# Tuning a minibinder against an Emticicia response regulator

The target is a response regulator from Emticicia, possibly just one domain of the protein.

Target sequence: MMNNLEKNEQKRCVLLVDDDKIINFMHQKLIKNCELPYPVEVVMSGQEALDYLTGKGAFEGIENRMLPGLVLLDINMPVMDGWAFLENYCTIDEKLRKGVFIVMLTSSIDPADKRRAEQNKDVRLYVNKPLTKGNLLKIIESYSQYLSNQISV

The starting design is a minibinder of 67 residues: SPSSEEIREYYAQLAIQQVRLASELLPDLYEDTRREHGEEMAEQVKEKILQEYGERVEQIKRMAAQQ

The target's site combines a helical face bearing Ile22, Phe25, Met26 and Lys29 with loops around Ile109 and Pro130. Two binder helices lie against it. All structures here, and all verdicts on whether binding rises, falls or holds, come from computation rather than measurement.

## 1. What does Thr33Ala do?

Thr33Ala is predicted to be harmless. In the binder's first helix, alanine rests against the target's Phe25 just as threonine does, so the hydroxyl seems dispensable. The starting design remains the current lead.

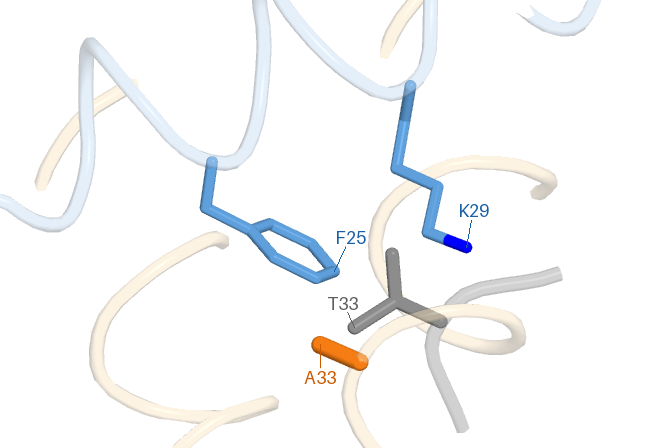
Thr33Ala beside the target's Phe25 and Lys29, with the old side chain gray, the new one orange and target residues blue. In every panel, a dashed line is a polar contact in that particular model; the description keeps to bonds found in a majority of the models.

## 2. How does Leu29Phe compare?

It ranks about the same and is not kept. The binder's Leu29 touches the target's Met26 and Lys29, and phenylalanine also reaches Leu30. However, the binder's Lys48 slips off the target's Met26, and its Asp32 off Lys29, perhaps offsetting the gain.

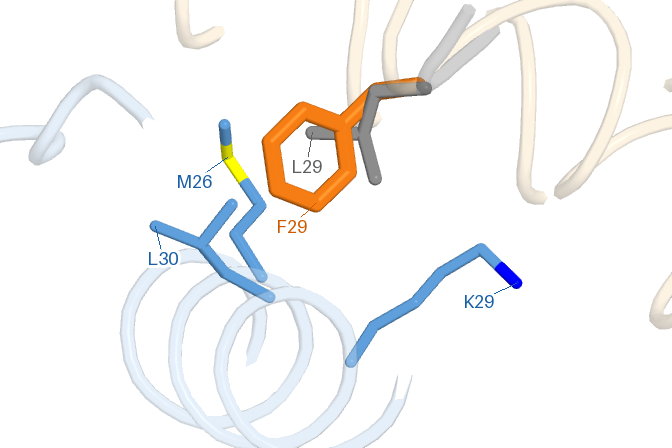
Leu29Phe with the target's Met26, Lys29 and Leu30.

## 3. What comes of His37Asp + Tyr53Phe?

This design is predicted to bind better and becomes the current lead. Like histidine, Asp37 lies against the target's Phe25, but its negative charge adds a salt bridge to Lys29. In the second helix, Phe53 stays on the target's Pro130 while giving up tyrosine's hydrogen bond to that backbone. The charge pairing is a plausible benefit, though neither mutation is tested alone.

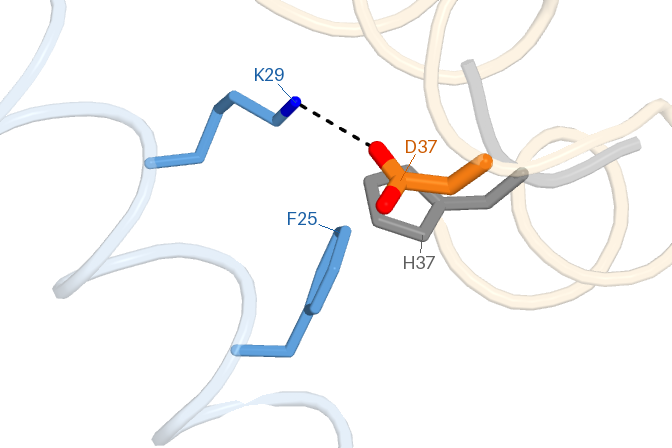
His37Asp next to the target's Phe25 and Lys29.

## 4. What is the effect of Ala12Ile?

Predicted affinity is essentially unchanged, and the current lead stays. Neither residue makes lasting contact with the target from this spot in the first helix, so the added bulk has little to act on.

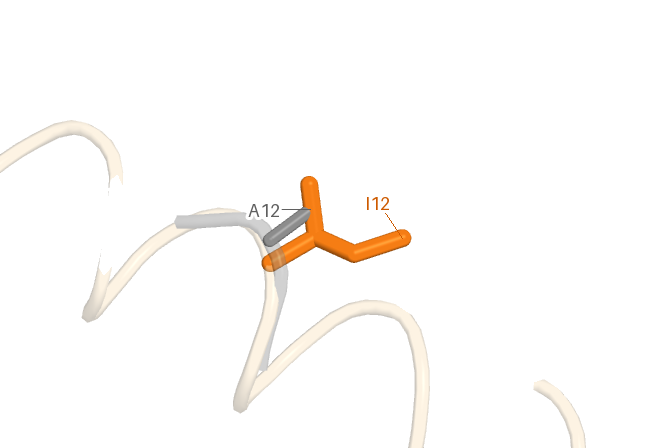
Ala12Ile, with no target residue near enough to draw.

## 5. How does Asp37Trp + Gln59Leu fare?

The calculation strongly disfavors the pair, which is discarded. Trp37 still touches the target's Phe25 but cannot form a salt bridge with Lys29. Leu59 remains against the target's Ile109, yet lacks the amide that lets glutamine hydrogen-bond to the backbone of Ser107 and Ile109. Either polar loss could contribute.

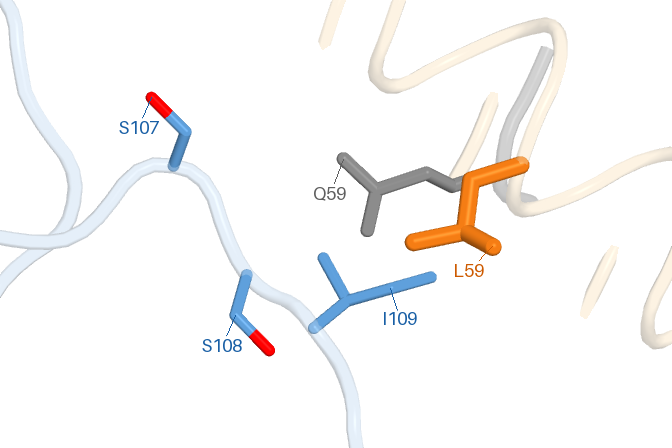
Gln59Leu beside the target's Ser107, Ser108 and Ile109.

## 6. What happens with Phe53Glu + Met63Leu?

This design ranks worse and is set aside. Phe53 covers the target's Pro130, whereas glutamate finds no stable partner. Leu63 keeps methionine's contact with the target's Ile109 but trades Pro111 for Asp110. Losing nonpolar cover on either proline may explain the decline.

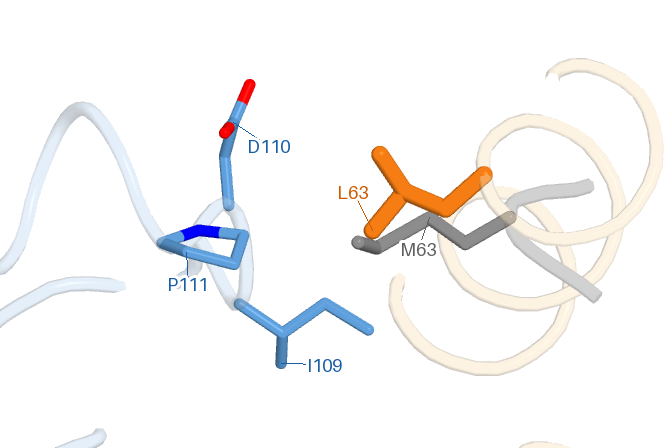
Met63Leu with the target's Ile109, Asp110 and Pro111.

## 7. Where does Leu21Pro rank?

It ranks worse than the current lead and is dropped. Leucine sits against the target's Thr132, which proline only grazes. Proline also lacks the backbone NH that a helix uses for hydrogen bonding, so it may disturb the first helix. In keeping with that, the binder's Leu29 loses touch with the target's Leu30.

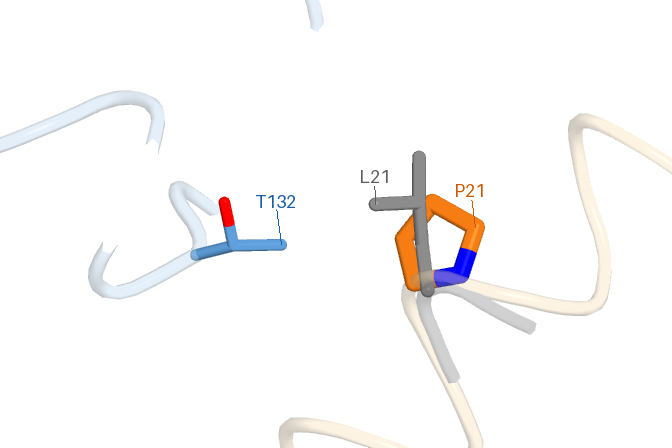
Leu21Pro near the target's Thr132.

## 8. What does Pro27Glu change?

Pro27Glu is predicted to be helpful, and this design takes over as the current lead. Neither residue engages the target steadily, but the binder's nearby Leu25 gains contact with the target's Met26. The effect is probably indirect: removing a proline may let the first helix settle more snugly.

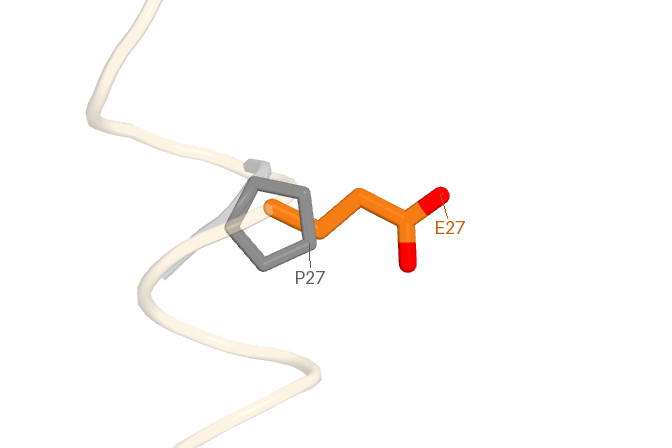
Pro27Glu, with no target residue close enough to show.

## 9. How does Gln59Glu perform?

The calculation finds little difference, so Gln59 stays. Glutamate still lies on the target's Ile109 and hydrogen-bonds to its backbone. It exchanges the backbone bond at Ser107 for one at Asp110, while the binder's Arg56 picks up Ser107. This loop appears to accept either polar side chain.

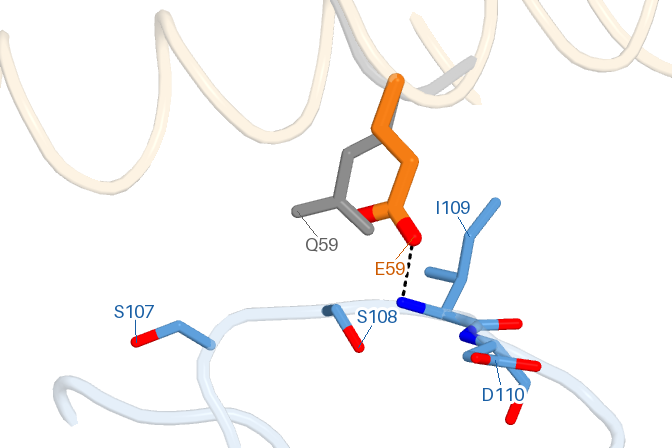
Gln59Glu among the target's Ser107, Ser108, Ile109 and Asp110.

## 10. What follows from Thr33Glu + Val45Ala?

Predicted affinity decreases sharply, and neither mutation is kept. Glu33 no longer holds threonine's contact with the target's Phe25. In the second helix, Val45 spans the target's Phe25 and Met26, but alanine reaches only Met26. The binder's Leu25 also leaves the target's Met26 and Leu30. Together, the mutations probably loosen the packing on this greasy patch.

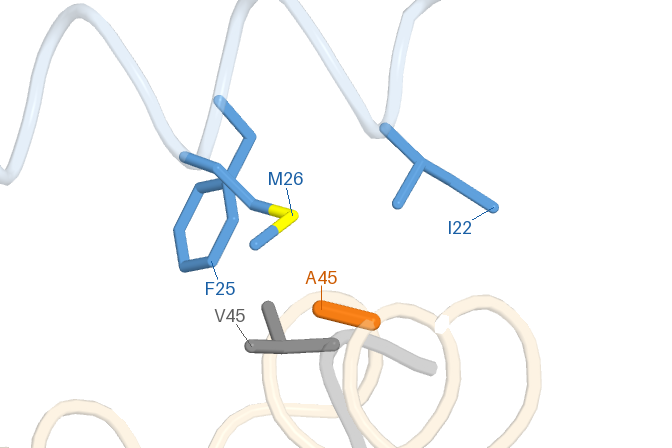
Val45Ala facing the target's Ile22, Phe25 and Met26.

## 11. What about Ile49Glu?

Ile49Glu is predicted to be harmful and is not adopted. Isoleucine rests on the target's Met26, while glutamate touches Pro130 instead, and the binder's Glu52 loses its hydrogen bond to the target's Ser107. A carboxylate likely suits these nonpolar surroundings poorly, despite new contacts from the binder's Tyr11 and Leu14 to the target's Ile109.

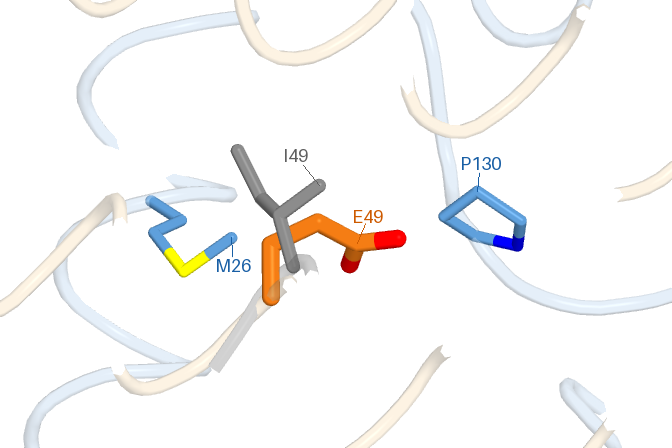
Ile49Glu with the target's Met26 and Pro130.

## 12. How does Ile60Met measure up?

It ranks level with the current lead, which stands. Both side chains lean on the target's Ile109 from the second helix, suggesting that a branched or a flexible nonpolar group serves equally well.

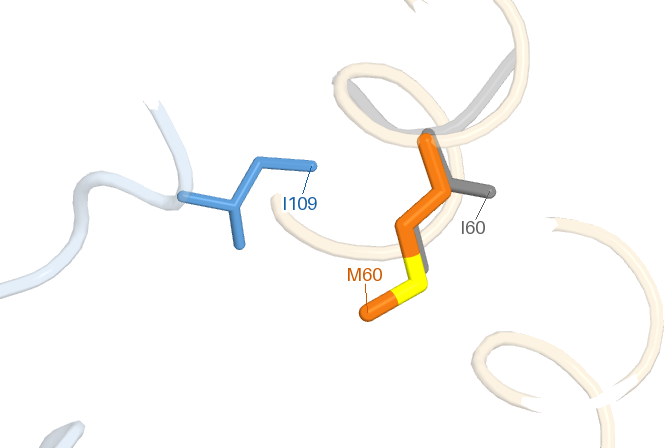
Ile60Met beside the target's Ile109.

## 13. What does Leu21Tyr + Asp37Trp do?

The pair is predicted to be harmless but brings no gain, so it is left behind. Tyr21 preserves leucine's contact with the target's Thr132. Trp37 again keeps the target's Phe25 and forfeits the salt bridge to Lys29. That bridge thus looks optional here, casting suspicion on Gln59Leu in design 5, although Tyr21 or Glu27 could be compensating.

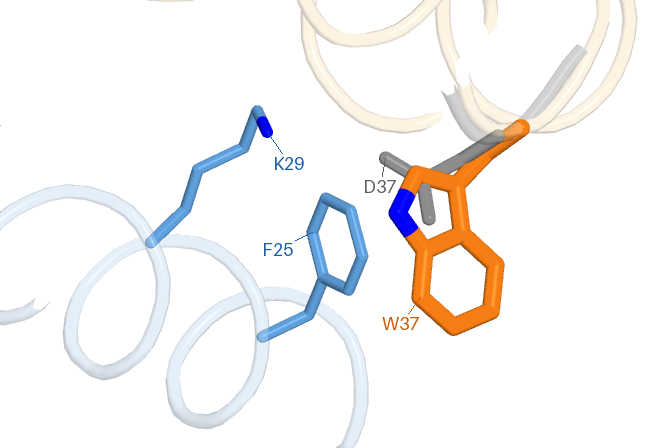
Asp37Trp next to the target's Phe25 and Lys29.

## 14. What is the effect of Gln66Glu?

Predicted affinity holds steady, and Gln66 is retained. At the end of the second helix, neither residue has a regular target partner. The binder's distant Glu36 loses a salt bridge to the target's Lys32, at no evident cost.

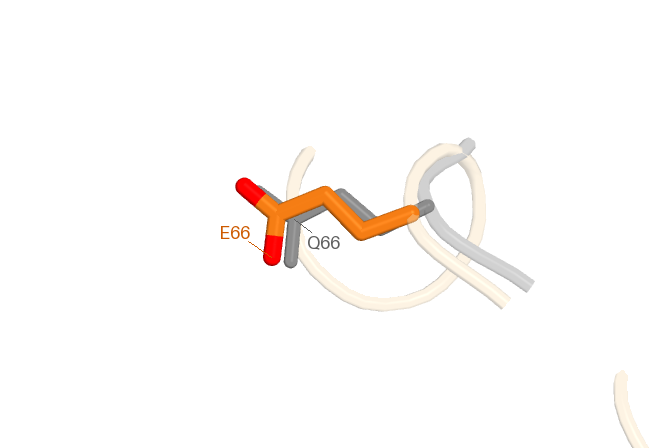
Gln66Glu, with no target residue within drawing range.

## 15. How does Gln44Asp + Val45Tyr fare?

This design is predicted to bind much worse and is rejected. The shorter Asp44 hardly reaches the target's Ile22, where glutamine rests. Tyr45 keeps valine's partners, adds Ile22 and hydrogen-bonds to the target's Phe25 backbone. Yet the binder's Leu25 comes away from the target's Met26 and Leu30. The large ring may wedge the surfaces apart, though Asp44 could share the blame.

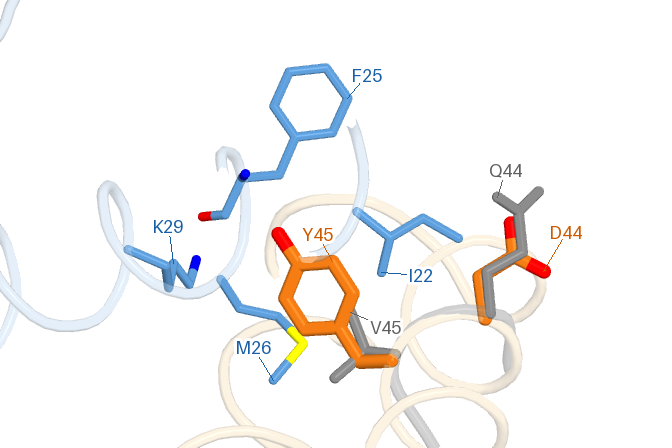
Gln44Asp + Val45Tyr with the target's Ile22, Phe25, Met26 and Lys29.

## 16. What comes of Val45Asp + Lys48Phe?

The pair is heavily disfavored by the calculation and is not carried forward. No reliable bound arrangement emerges, so the new contacts are unknown. In the current lead, Lys48 forms a salt bridge with the target's Asp20 and lies along Ile22, Ile23 and Met26. Phenylalanine cannot supply that charge, and Asp45 would press a carboxylate against the target's Phe25 and Met26. Either could be costly.

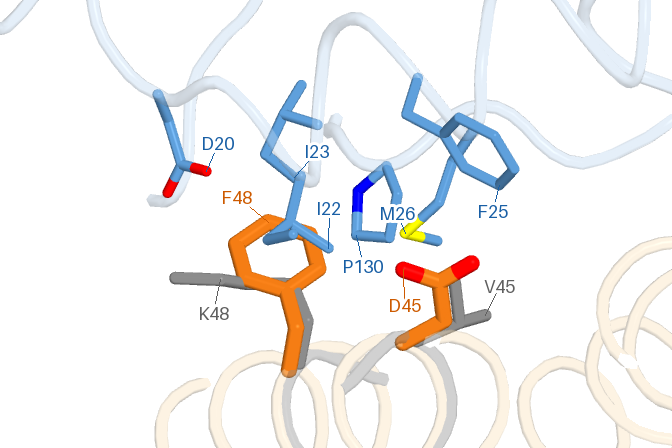
Val45Asp + Lys48Phe laid onto the earlier design's pose, with the target's Asp20, Ile22, Ile23, Phe25, Met26 and Pro130.

## 17. How does Glu36Ala compare?

The calculation rates it about equal, leaving the current lead in place. Glu36 forms salt bridges with the target's Lys29 and Lys32, while alanine merely brushes Lys29. The binder's Asp32 now pairs with that lysine, which may cushion the loss.

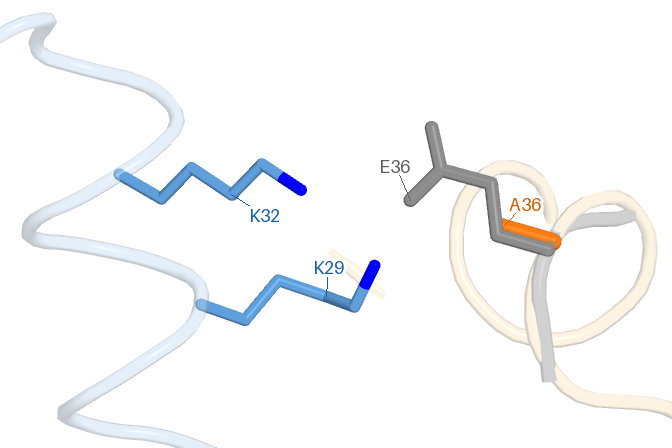
Glu36Ala near the target's Lys29 and Lys32.

## What does this target want from a binder?

The best design overall is design 8, carrying Pro27Glu + His37Asp + Tyr53Phe. It ranks far better than the start, and its interface is predicted with confidence.

Final sequence: SPSSEEIREYYAQLAIQQVRLASELLEDLYEDTRREDGEEMAEQVKEKILQEFGERVEQIKRMAAQQ

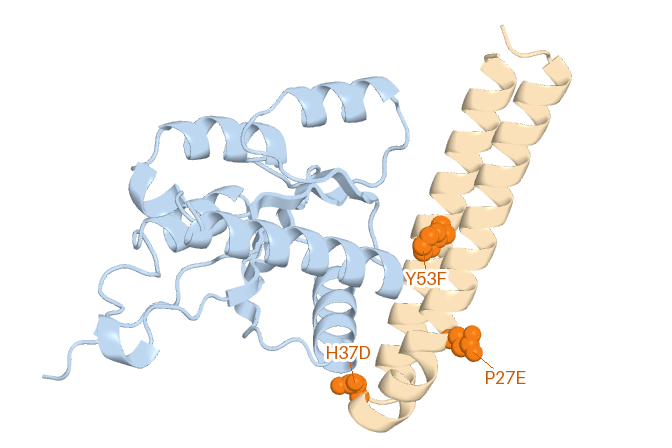
The final complex, with the target pale blue, the binder pale orange and side chains that differ from the start as orange spheres.

The predictions favor a close nonpolar fit on the target's Phe25, Met26 and Leu30, supplied by the binder's Leu25, Leu29, Val45 and Ile49. Valine looks well sized for position 45: smaller, larger and charged replacements all rank far worse, though each comes with a second mutation. The binder also does well with phenylalanine at 53 over the target's Pro130, leucine or tyrosine at 21 against Thr132, and isoleucine or methionine at 60 against Ile109.

Around that core, the favored designs keep the binder's Lys48 opposite the target's Asp20, and glutamine or glutamate at 59 to hydrogen-bond with the backbone around the target's Ile109. Acidic residues face the target's Lys29, although individual salt bridges there seem replaceable.

The calculations argue against acidic side chains at binder positions that cover nonpolar surface, most clearly 49 and possibly 33, 45 and 53. They also disfavor proline at 21 or 27 in the first helix, even though position 27 has no steady contact with the target.